The binder covered a largely helical surface on a bacterial restriction endonuclease type IV Mrr domain-containing protein, where exposed nonpolar side chains lay between charged and polar edges.

Target sequence: MRIPMLTENDVIKFVCKQLEKEGFEISQQLNTSQVGIDIIAQSKSGSQCYVEAKGATSSKFWSSRFEKGFSKSQVKTHIGVALVAAFKVKDTYPEHESIIAIPNNDSHRQMVQSMRGPIKASGIKVWLISNDGRVDKFI

Starting sequence of the 64-residue minibinder: MSEEERALEELVERVRWLARRLKVSEERRRKIEEIIAKARKGDEEAVDKYFDVMVELFTEAASQ

Predicted structure:
Amino acid sequence: MRIPMLTENDVIKFVCKQLEKEGFEISQQLNTSQVGIDIIAQSKSGSQCYVEAKGATSSKFWSSRFEKGFSKSQVKTHIGVALVAAFKVKDTYPEHESIIAIPNNDSHRQMVQSMRGPIKASGIKVWLISNDGRVDKFI
Amino acid sequence: MSEEERALEELVERVRWLARRLKVSEERRRKIEEIIAKARKGDEEAVDKYFDVMVELFTEAASQ
Repeated sequence: MRIPMLTENDVIKFVCKQLEKEGFEISQQLNTSQVGIDIIAQSKSGSQCYVEAKGATSSKFWSSRFEKGFSKSQVKTHIGVALVAAFKVKDTYPEHESIIAIPNNDSHRQMVQSMRGPIKASGIKVWLISNDGRVDKFI
Repeated sequence: MSEEERALEELVERVRWLARRLKVSEERRRKIEEIIAKARKGDEEAVDKYFDVMVELFTEAASQ
């Protein structure tokens, strides 16, 4: 039995839906081919939220990784990139929310759990996104 | 450049930014650059060490 894995664009879509449910207005939503912060949103009070998103699989059809999960090494690289990007947001805008959104699977969950202390200390939030779009505010 | 190479270069940029943000010593900066050079050659063990460097720098930055 095969369960669909999230691409980065899938994660972005689900995060935007969740933010809108919470009353945020999406001011920026990039796809994987664009440079910049994946999602920027504002609450009615003017609070800002910045999200870096990562997927569980490559979107490239011809790749031997299509419909296969990323390796442990790839997950490490992706999480490292996301964490520093999110930290830079907090370092620049301490009053804004900085979130990384990643798939709710064992490899991503365990990776961020191993860094829970410093992630919490930095003020970064971690959202785990299930294949059906359910959001778990994990850190 | 492959997706894997692109992701690695992005992580390199991030680690260098952290090192500058923390104002690490010249000795420590050189050691970080040595690990980066090995990771660019595709050594998987070096990629793991490089991630450990990122975690160390991130933890220090988060504690400020």

The binder's first and third helices met a target helix bearing Val81, Val84 and Phe87, and the third also reached the target's Met115 and Pro118. Every structure and binding outcome here came from computation, not experiment. Each variant was compared with the reference, the best design up to that point.

The first variant was Glu4Asn, at a residue in the binder's first helix that grazed the target's Gln74. Predicted affinity was essentially unchanged, and the starting design remained the reference. Asparagine lay against Gln74 and hydrogen-bonded to it, but an exposed bond may gain little over bonding to water.

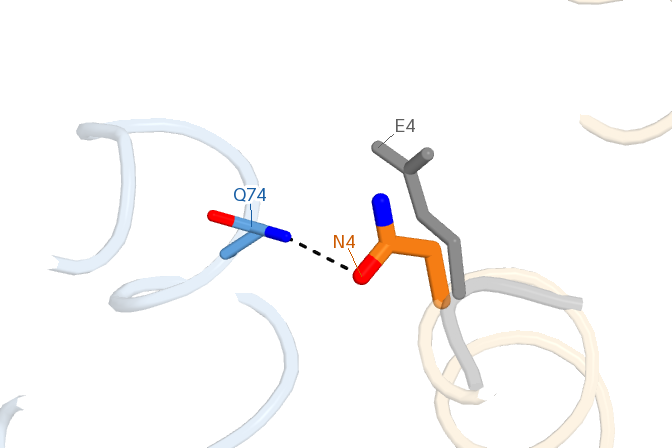
Glu4Asn is shown beside target Gln74, with the old side chain gray, the new one orange and target residues blue. These views use one predicted model apiece and draw its polar contacts as dashes; only those that persist from model to model count as bonds in the text.

Ala7Gly+Arg21Asn changed two first-helix residues: Ala7 brushed the target's Thr77, His78 and Val81, and Arg21 formed a salt bridge with target Asp91. Predicted affinity decreased sharply, and no reliable complex emerged. Glycine may have loosened the helix, while neutral asparagine could not keep the salt bridge; either could have been responsible.

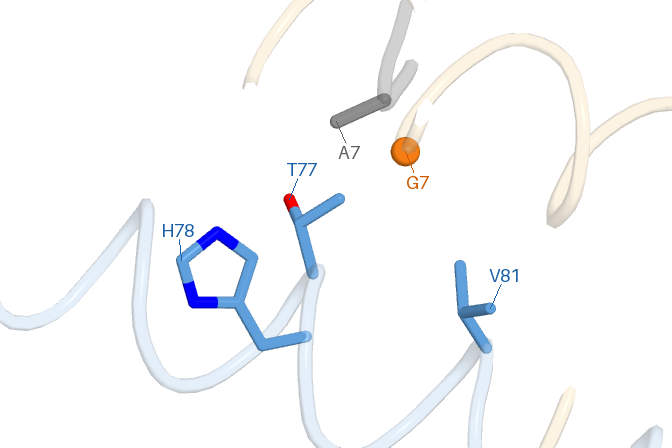
Ala7Gly is shown with target Thr77, His78 and Val81.

In Trp17Gln+Phe51Gln, the first-helix tryptophan had covered target Val84, Phe87, Lys88 and Asp91, and the third-helix phenylalanine had rested on target Lys76 and Met111. The pair was expected to hurt binding badly. The binder's placement became uncertain, plausibly because polar amides could not replace broad aromatic surfaces.

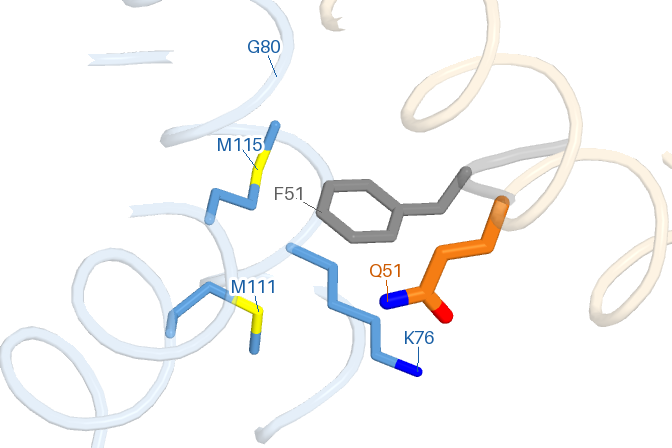
Phe51Gln, overlaid on the reference pose, is shown with target Lys76, Gly80, Met111 and Met115.

Val47Gln altered a third-helix residue that only skimmed target Ser73. The predicted effect was neutral, and the replacement was not kept. Glutamine made no lasting target contact, suggesting that this position contributed little.

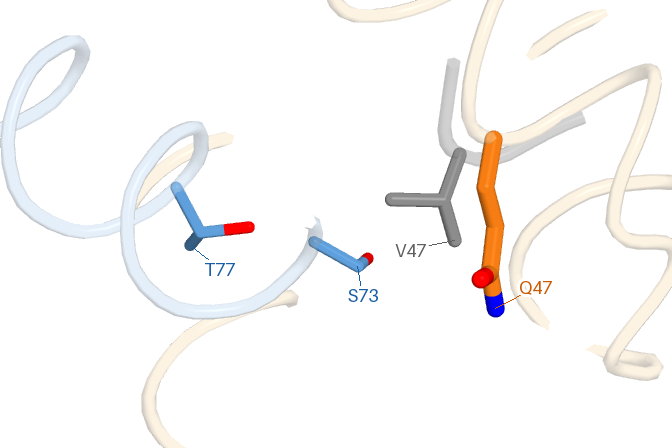
Val47Gln is shown near target Ser73 and Thr77.

Leu18Ile+Ala62Tyr involved a first-helix leucine touching target Val84 and a third-helix alanine against target Pro118 and Ser122. Predicted affinity was much lower, with no dependable binding geometry. Tyrosine may have been too bulky for the alanine's place, though isoleucine's branching near the backbone could also have disturbed the fit.

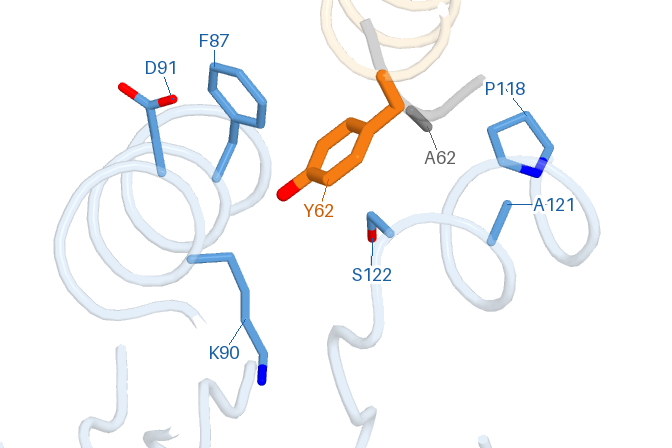
Ala62Tyr is shown with target Phe87, Lys90, Asp91, Pro118, Ala121 and Ser122.

Glu3Gln+Leu18Arg replaced that same leucine over target Val84, along with a first-helix glutamate hydrogen-bonded to the target's loop residue Ser58. The combination was predicted to impair binding severely. No credible pose was found. Glutamine can still hydrogen-bond, so placing a charge against valine seemed the likelier cause.

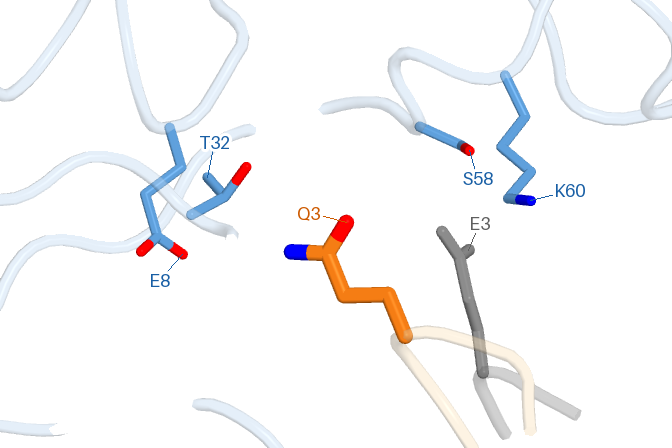
Glu3Gln, overlaid on the reference pose, is shown with target Glu8, Thr32, Ser58 and Lys60.

Phe58Leu+Ala61Leu acted on the third helix, where Phe58 nestled among target Leu83, Phe87, Met115, Pro118, Ile119 and Ile124, and Ala61 touched Phe87. The predicted effect was strongly negative, and the complex could not be modelled with confidence. Leucine may have underfilled the pocket at 58, crowded Phe87 at 61, or both.

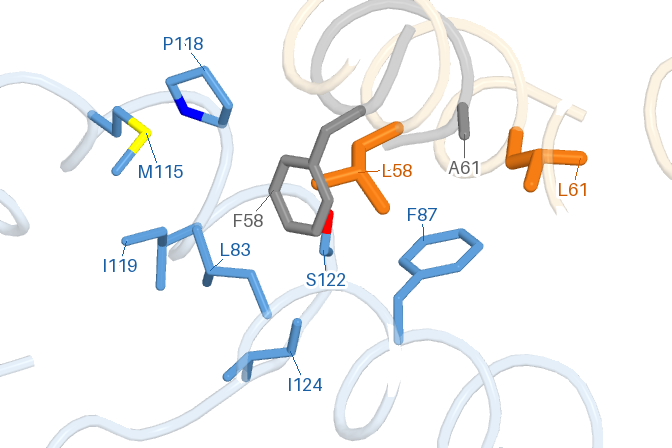
Phe58Leu+Ala61Leu is shown with target Leu83, Phe87, Met115, Pro118, Ile119, Ser122 and Ile124.

Leu11Phe enlarged a first-helix residue lying over target Thr77, Gly80 and Val81. Predicted affinity increased, and this variant became the reference. Phenylalanine kept the same partners, while binder Met54 gained contact with target Met115. Glycine's lack of a side chain leaves a hollow on a helix, which the ring probably filled more completely.

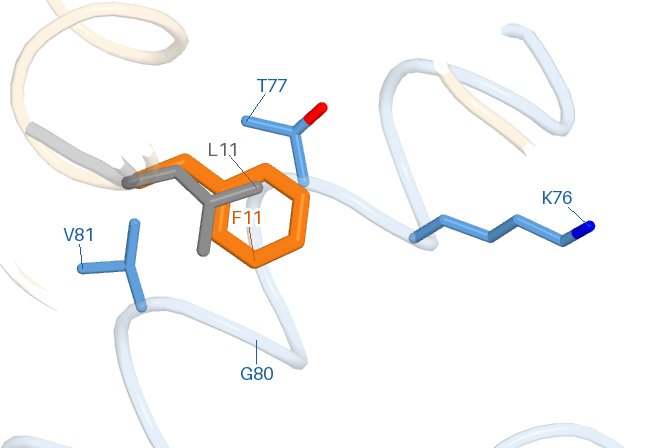
Leu11Phe is shown with target Lys76, Thr77, Gly80 and Val81.

Phe58Tyr added a hydroxyl to the binder's ring in the nonpolar pocket, where it now also touched target Ser122. This was predicted to improve binding, and it was carried forward. Tyrosine hydrogen-bonded to Ser122 and gained target Val84 while losing Ile119 and Ile124. Nearby, binder Arg14 reached target Ala85, and binder Met54 left target Gly80. The likely advantage was a ring that still filled the pocket while engaging its polar rim.

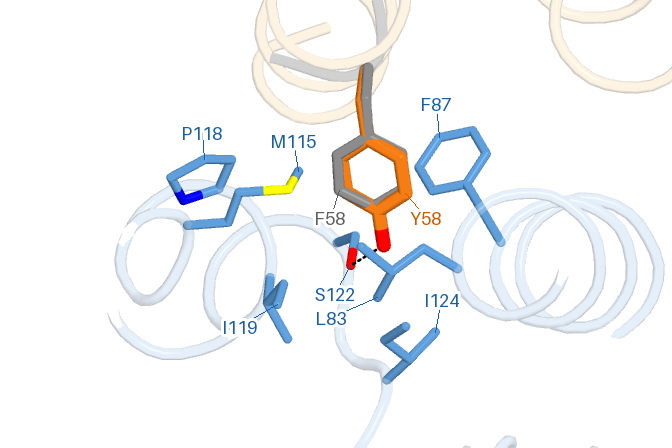
Phe58Tyr is shown with target Leu83, Phe87, Met115, Pro118, Ile119, Ser122 and Ile124.

Leu18Thr+Asp48Lys changed the leucine, now touching target Val84 and Phe87, and a third-helix aspartate salt-bridged to target Lys76. Predicted affinity fell steeply, leaving the pose unresolved. Threonine offered less nonpolar surface, and lysine would have turned attraction into repulsion, so both were plausible causes.

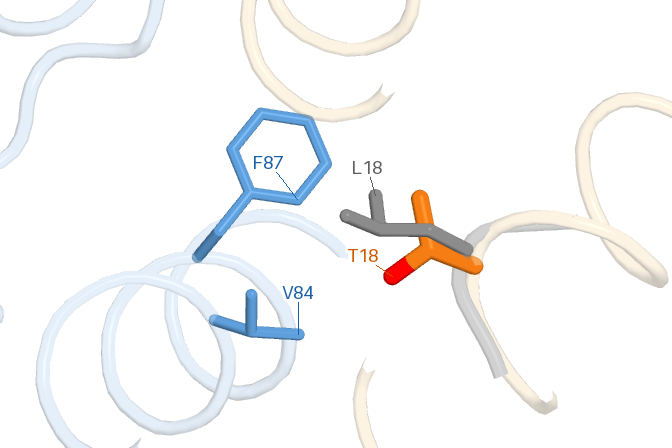
Leu18Thr, overlaid on the reference pose, is shown with target Val84 and Phe87.

Arg14Leu+Lys31Glu paired a first-helix arginine lying across target Val81, Val84 and Ala85 with a second-helix lysine that had no regular target contact. The predicted effect was positive, and both replacements entered the reference. Leucine kept the arginine's partners, Glu31 stayed off the interface, and binder Glu4 settled against target Gln74. Leucine probably suited this nonpolar patch better than a charged residue, although neither replacement was tested alone.

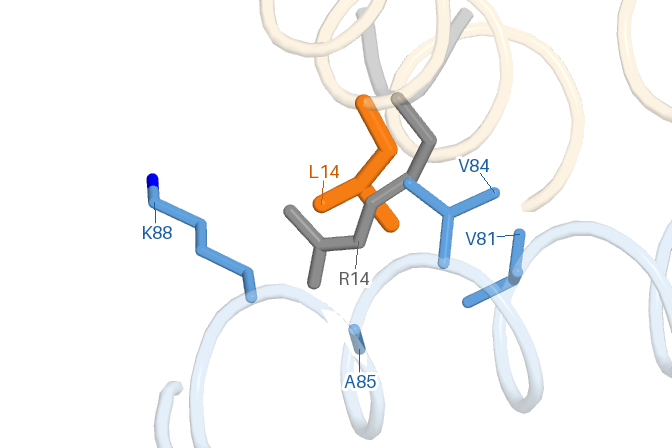
Arg14Leu is shown with target Val81, Val84, Ala85 and Lys88.

Tyr58Ala removed the binder's ring from the pocket, along with the group bonded to target Ser122. Predicted affinity was far lower, and no trustworthy pose remained. A methyl group presumably left the pocket empty, and this lone replacement marked position 58 as a likely anchor.

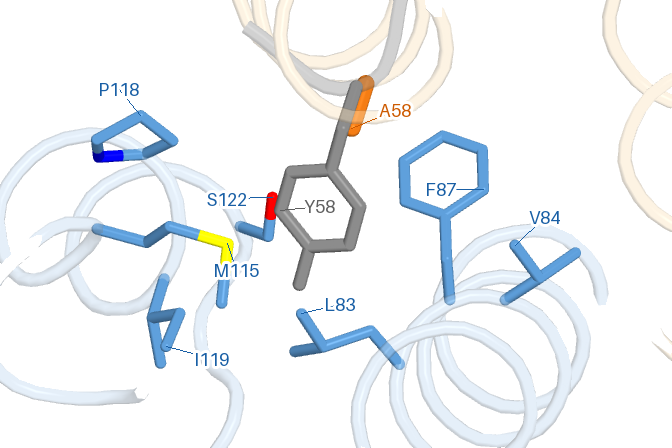
Tyr58Ala is shown with target Leu83, Val84, Phe87, Met115, Pro118, Ile119 and Ser122.

Glu44Tyr replaced a third-helix residue in faint contact with target Ser73. It was expected to hurt binding and was set aside. Tyrosine touched Ser73 just as lightly, so the contacts did not explain the decline.

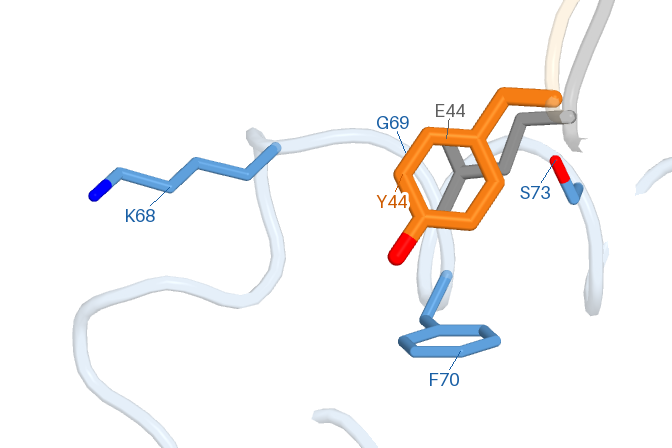
Glu44Tyr is shown with target Lys68, Gly69, Phe70 and Ser73.

Trp17Glu+Ala61Leu revisited two binder residues on target Phe87, the tryptophan also spanning Val84, Lys88 and Asp91. Predicted affinity decreased greatly, and the binder could not be placed reliably. Glutamate gave up the ring and may have repelled Asp91, while leucine may again have been too large.

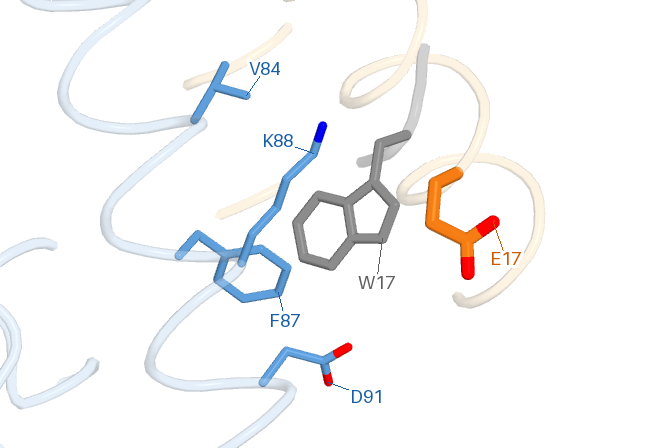
Trp17Glu is shown with target Val84, Phe87, Lys88 and Asp91.

In Glu4Arg+Phe51Val, the binder's glutamate had rested on target Gln74, and its phenylalanine on target Lys76 and Met111. Together they were predicted to impair binding substantially. The pose shifted: arginine grazed target Phe61 and Trp62, while valine touched Lys76 and Thr77 but not Met111. Binder Asp52 gained a salt bridge to Lys76 and Tyr58 a hydrogen bond to the target's Pro118 backbone, but binder Glu3, Glu10 and Phe11 lost target Ser58, Val81 and Gly80, respectively. Losing the ring may have unseated the binder, though arginine could have contributed.

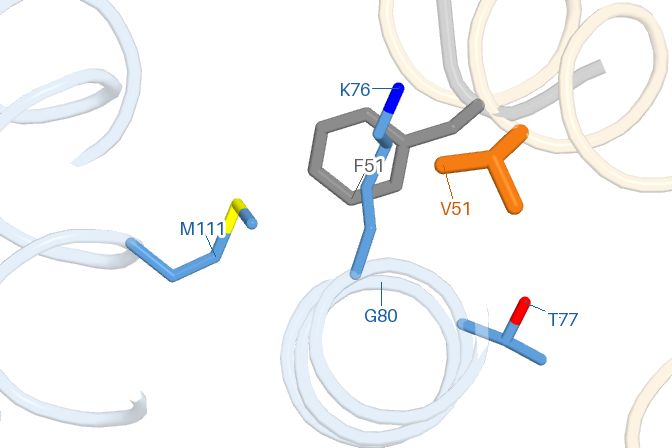
Phe51Val is shown with target Lys76, Thr77, Gly80 and Met111.

Phe11Met exchanged the binder's ring over target Thr77, Gly80 and Val81 for a flexible chain. The predicted effect was markedly negative. Methionine kept Thr77 and Val81 but lost Gly80. Together with the earlier leucine, this suggested that the hollow preferred a broad, rigid side chain.

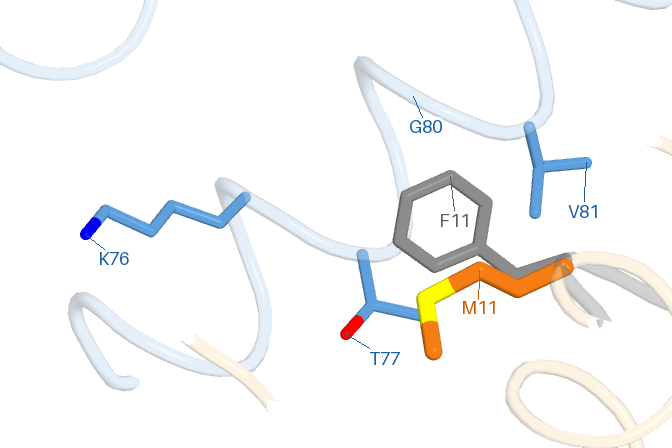
Phe11Met is shown with target Lys76, Thr77, Gly80 and Val81.

Leu8Ala+Tyr58Leu shortened a first-helix residue grazing target Thr77 and the tyrosine filling the pocket. Predicted affinity dropped a long way. Alanine still grazed Thr77, but leucine retained only target Phe87 and had no bond to Ser122. Binder Phe51 gained target Met115, while binder Thr59 lost target Pro118. The vacated pocket was the probable cause, consistent with Tyr58Ala.

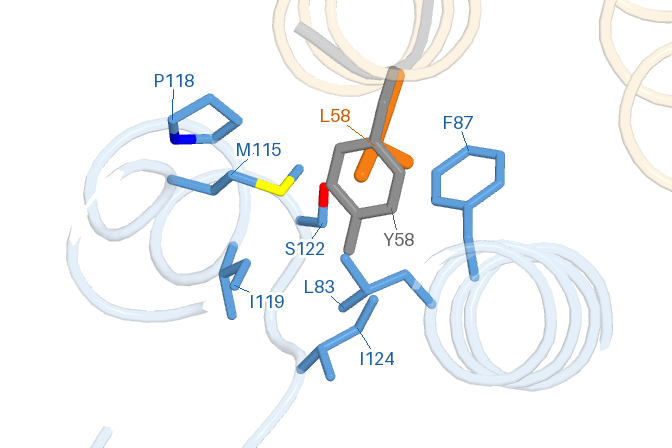
Tyr58Leu is shown with target Leu83, Phe87, Met115, Pro118, Ile119, Ser122 and Ile124.

Glu3Tyr replaced the binder residue hydrogen-bonded to target Ser58. Predicted affinity stayed about the same, and the reference stood. Tyrosine instead hydrogen-bonded to target Glu8 and leaned on target His78, apparently an even trade.

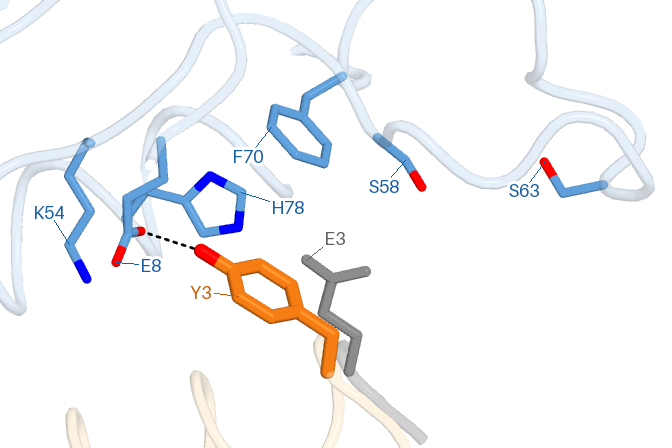
Glu3Tyr is shown with target Glu8, Lys54, Ser58, Ser63, Phe70 and His78.

The best design overall carried Leu11Phe+Arg14Leu+Lys31Glu+Phe58Tyr. Its interface was confidently modelled, and its predicted affinity was far higher than that of the starting design.

Final sequence: MSEEERALEEFVELVRWLARRLKVSEERRREIEEIIAKARKGDEEAVDKYFDVMVELYTEAASQ

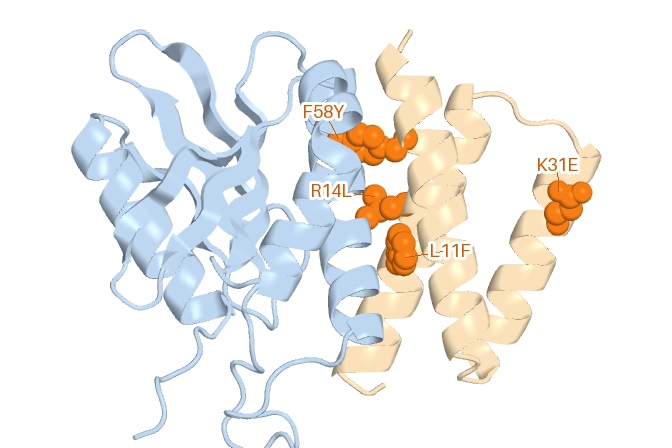
The final complex is shown with the target pale blue, the binder pale orange and side chains that differ from the start as orange spheres.

On this target, the predictions favored aromatic residues at two binder positions: tyrosine at 58, filling the pocket by target Phe87 and Met115 while bonding to Ser122, and phenylalanine at 11, over target Gly80. They also favored leucine at 14 on the target's valines, although that replacement came paired with Lys31Glu. Evidence from combined replacements, and therefore less certain, supported keeping binder Trp17, Leu18 and Phe51, small residues at 61 and 62, and the salt bridges from Arg21 to target Asp91 and Asp48 to target Lys76.

The predictions argued against shrinking the aromatic residues, putting polar or charged groups on the nonpolar center, reversing the charge facing Lys76, or placing tyrosine at binder position 44. New hydrogen bonds from binder positions 3 and 4 brought no predicted gain, so a close fit in the center appeared to matter more than added contacts at the edge.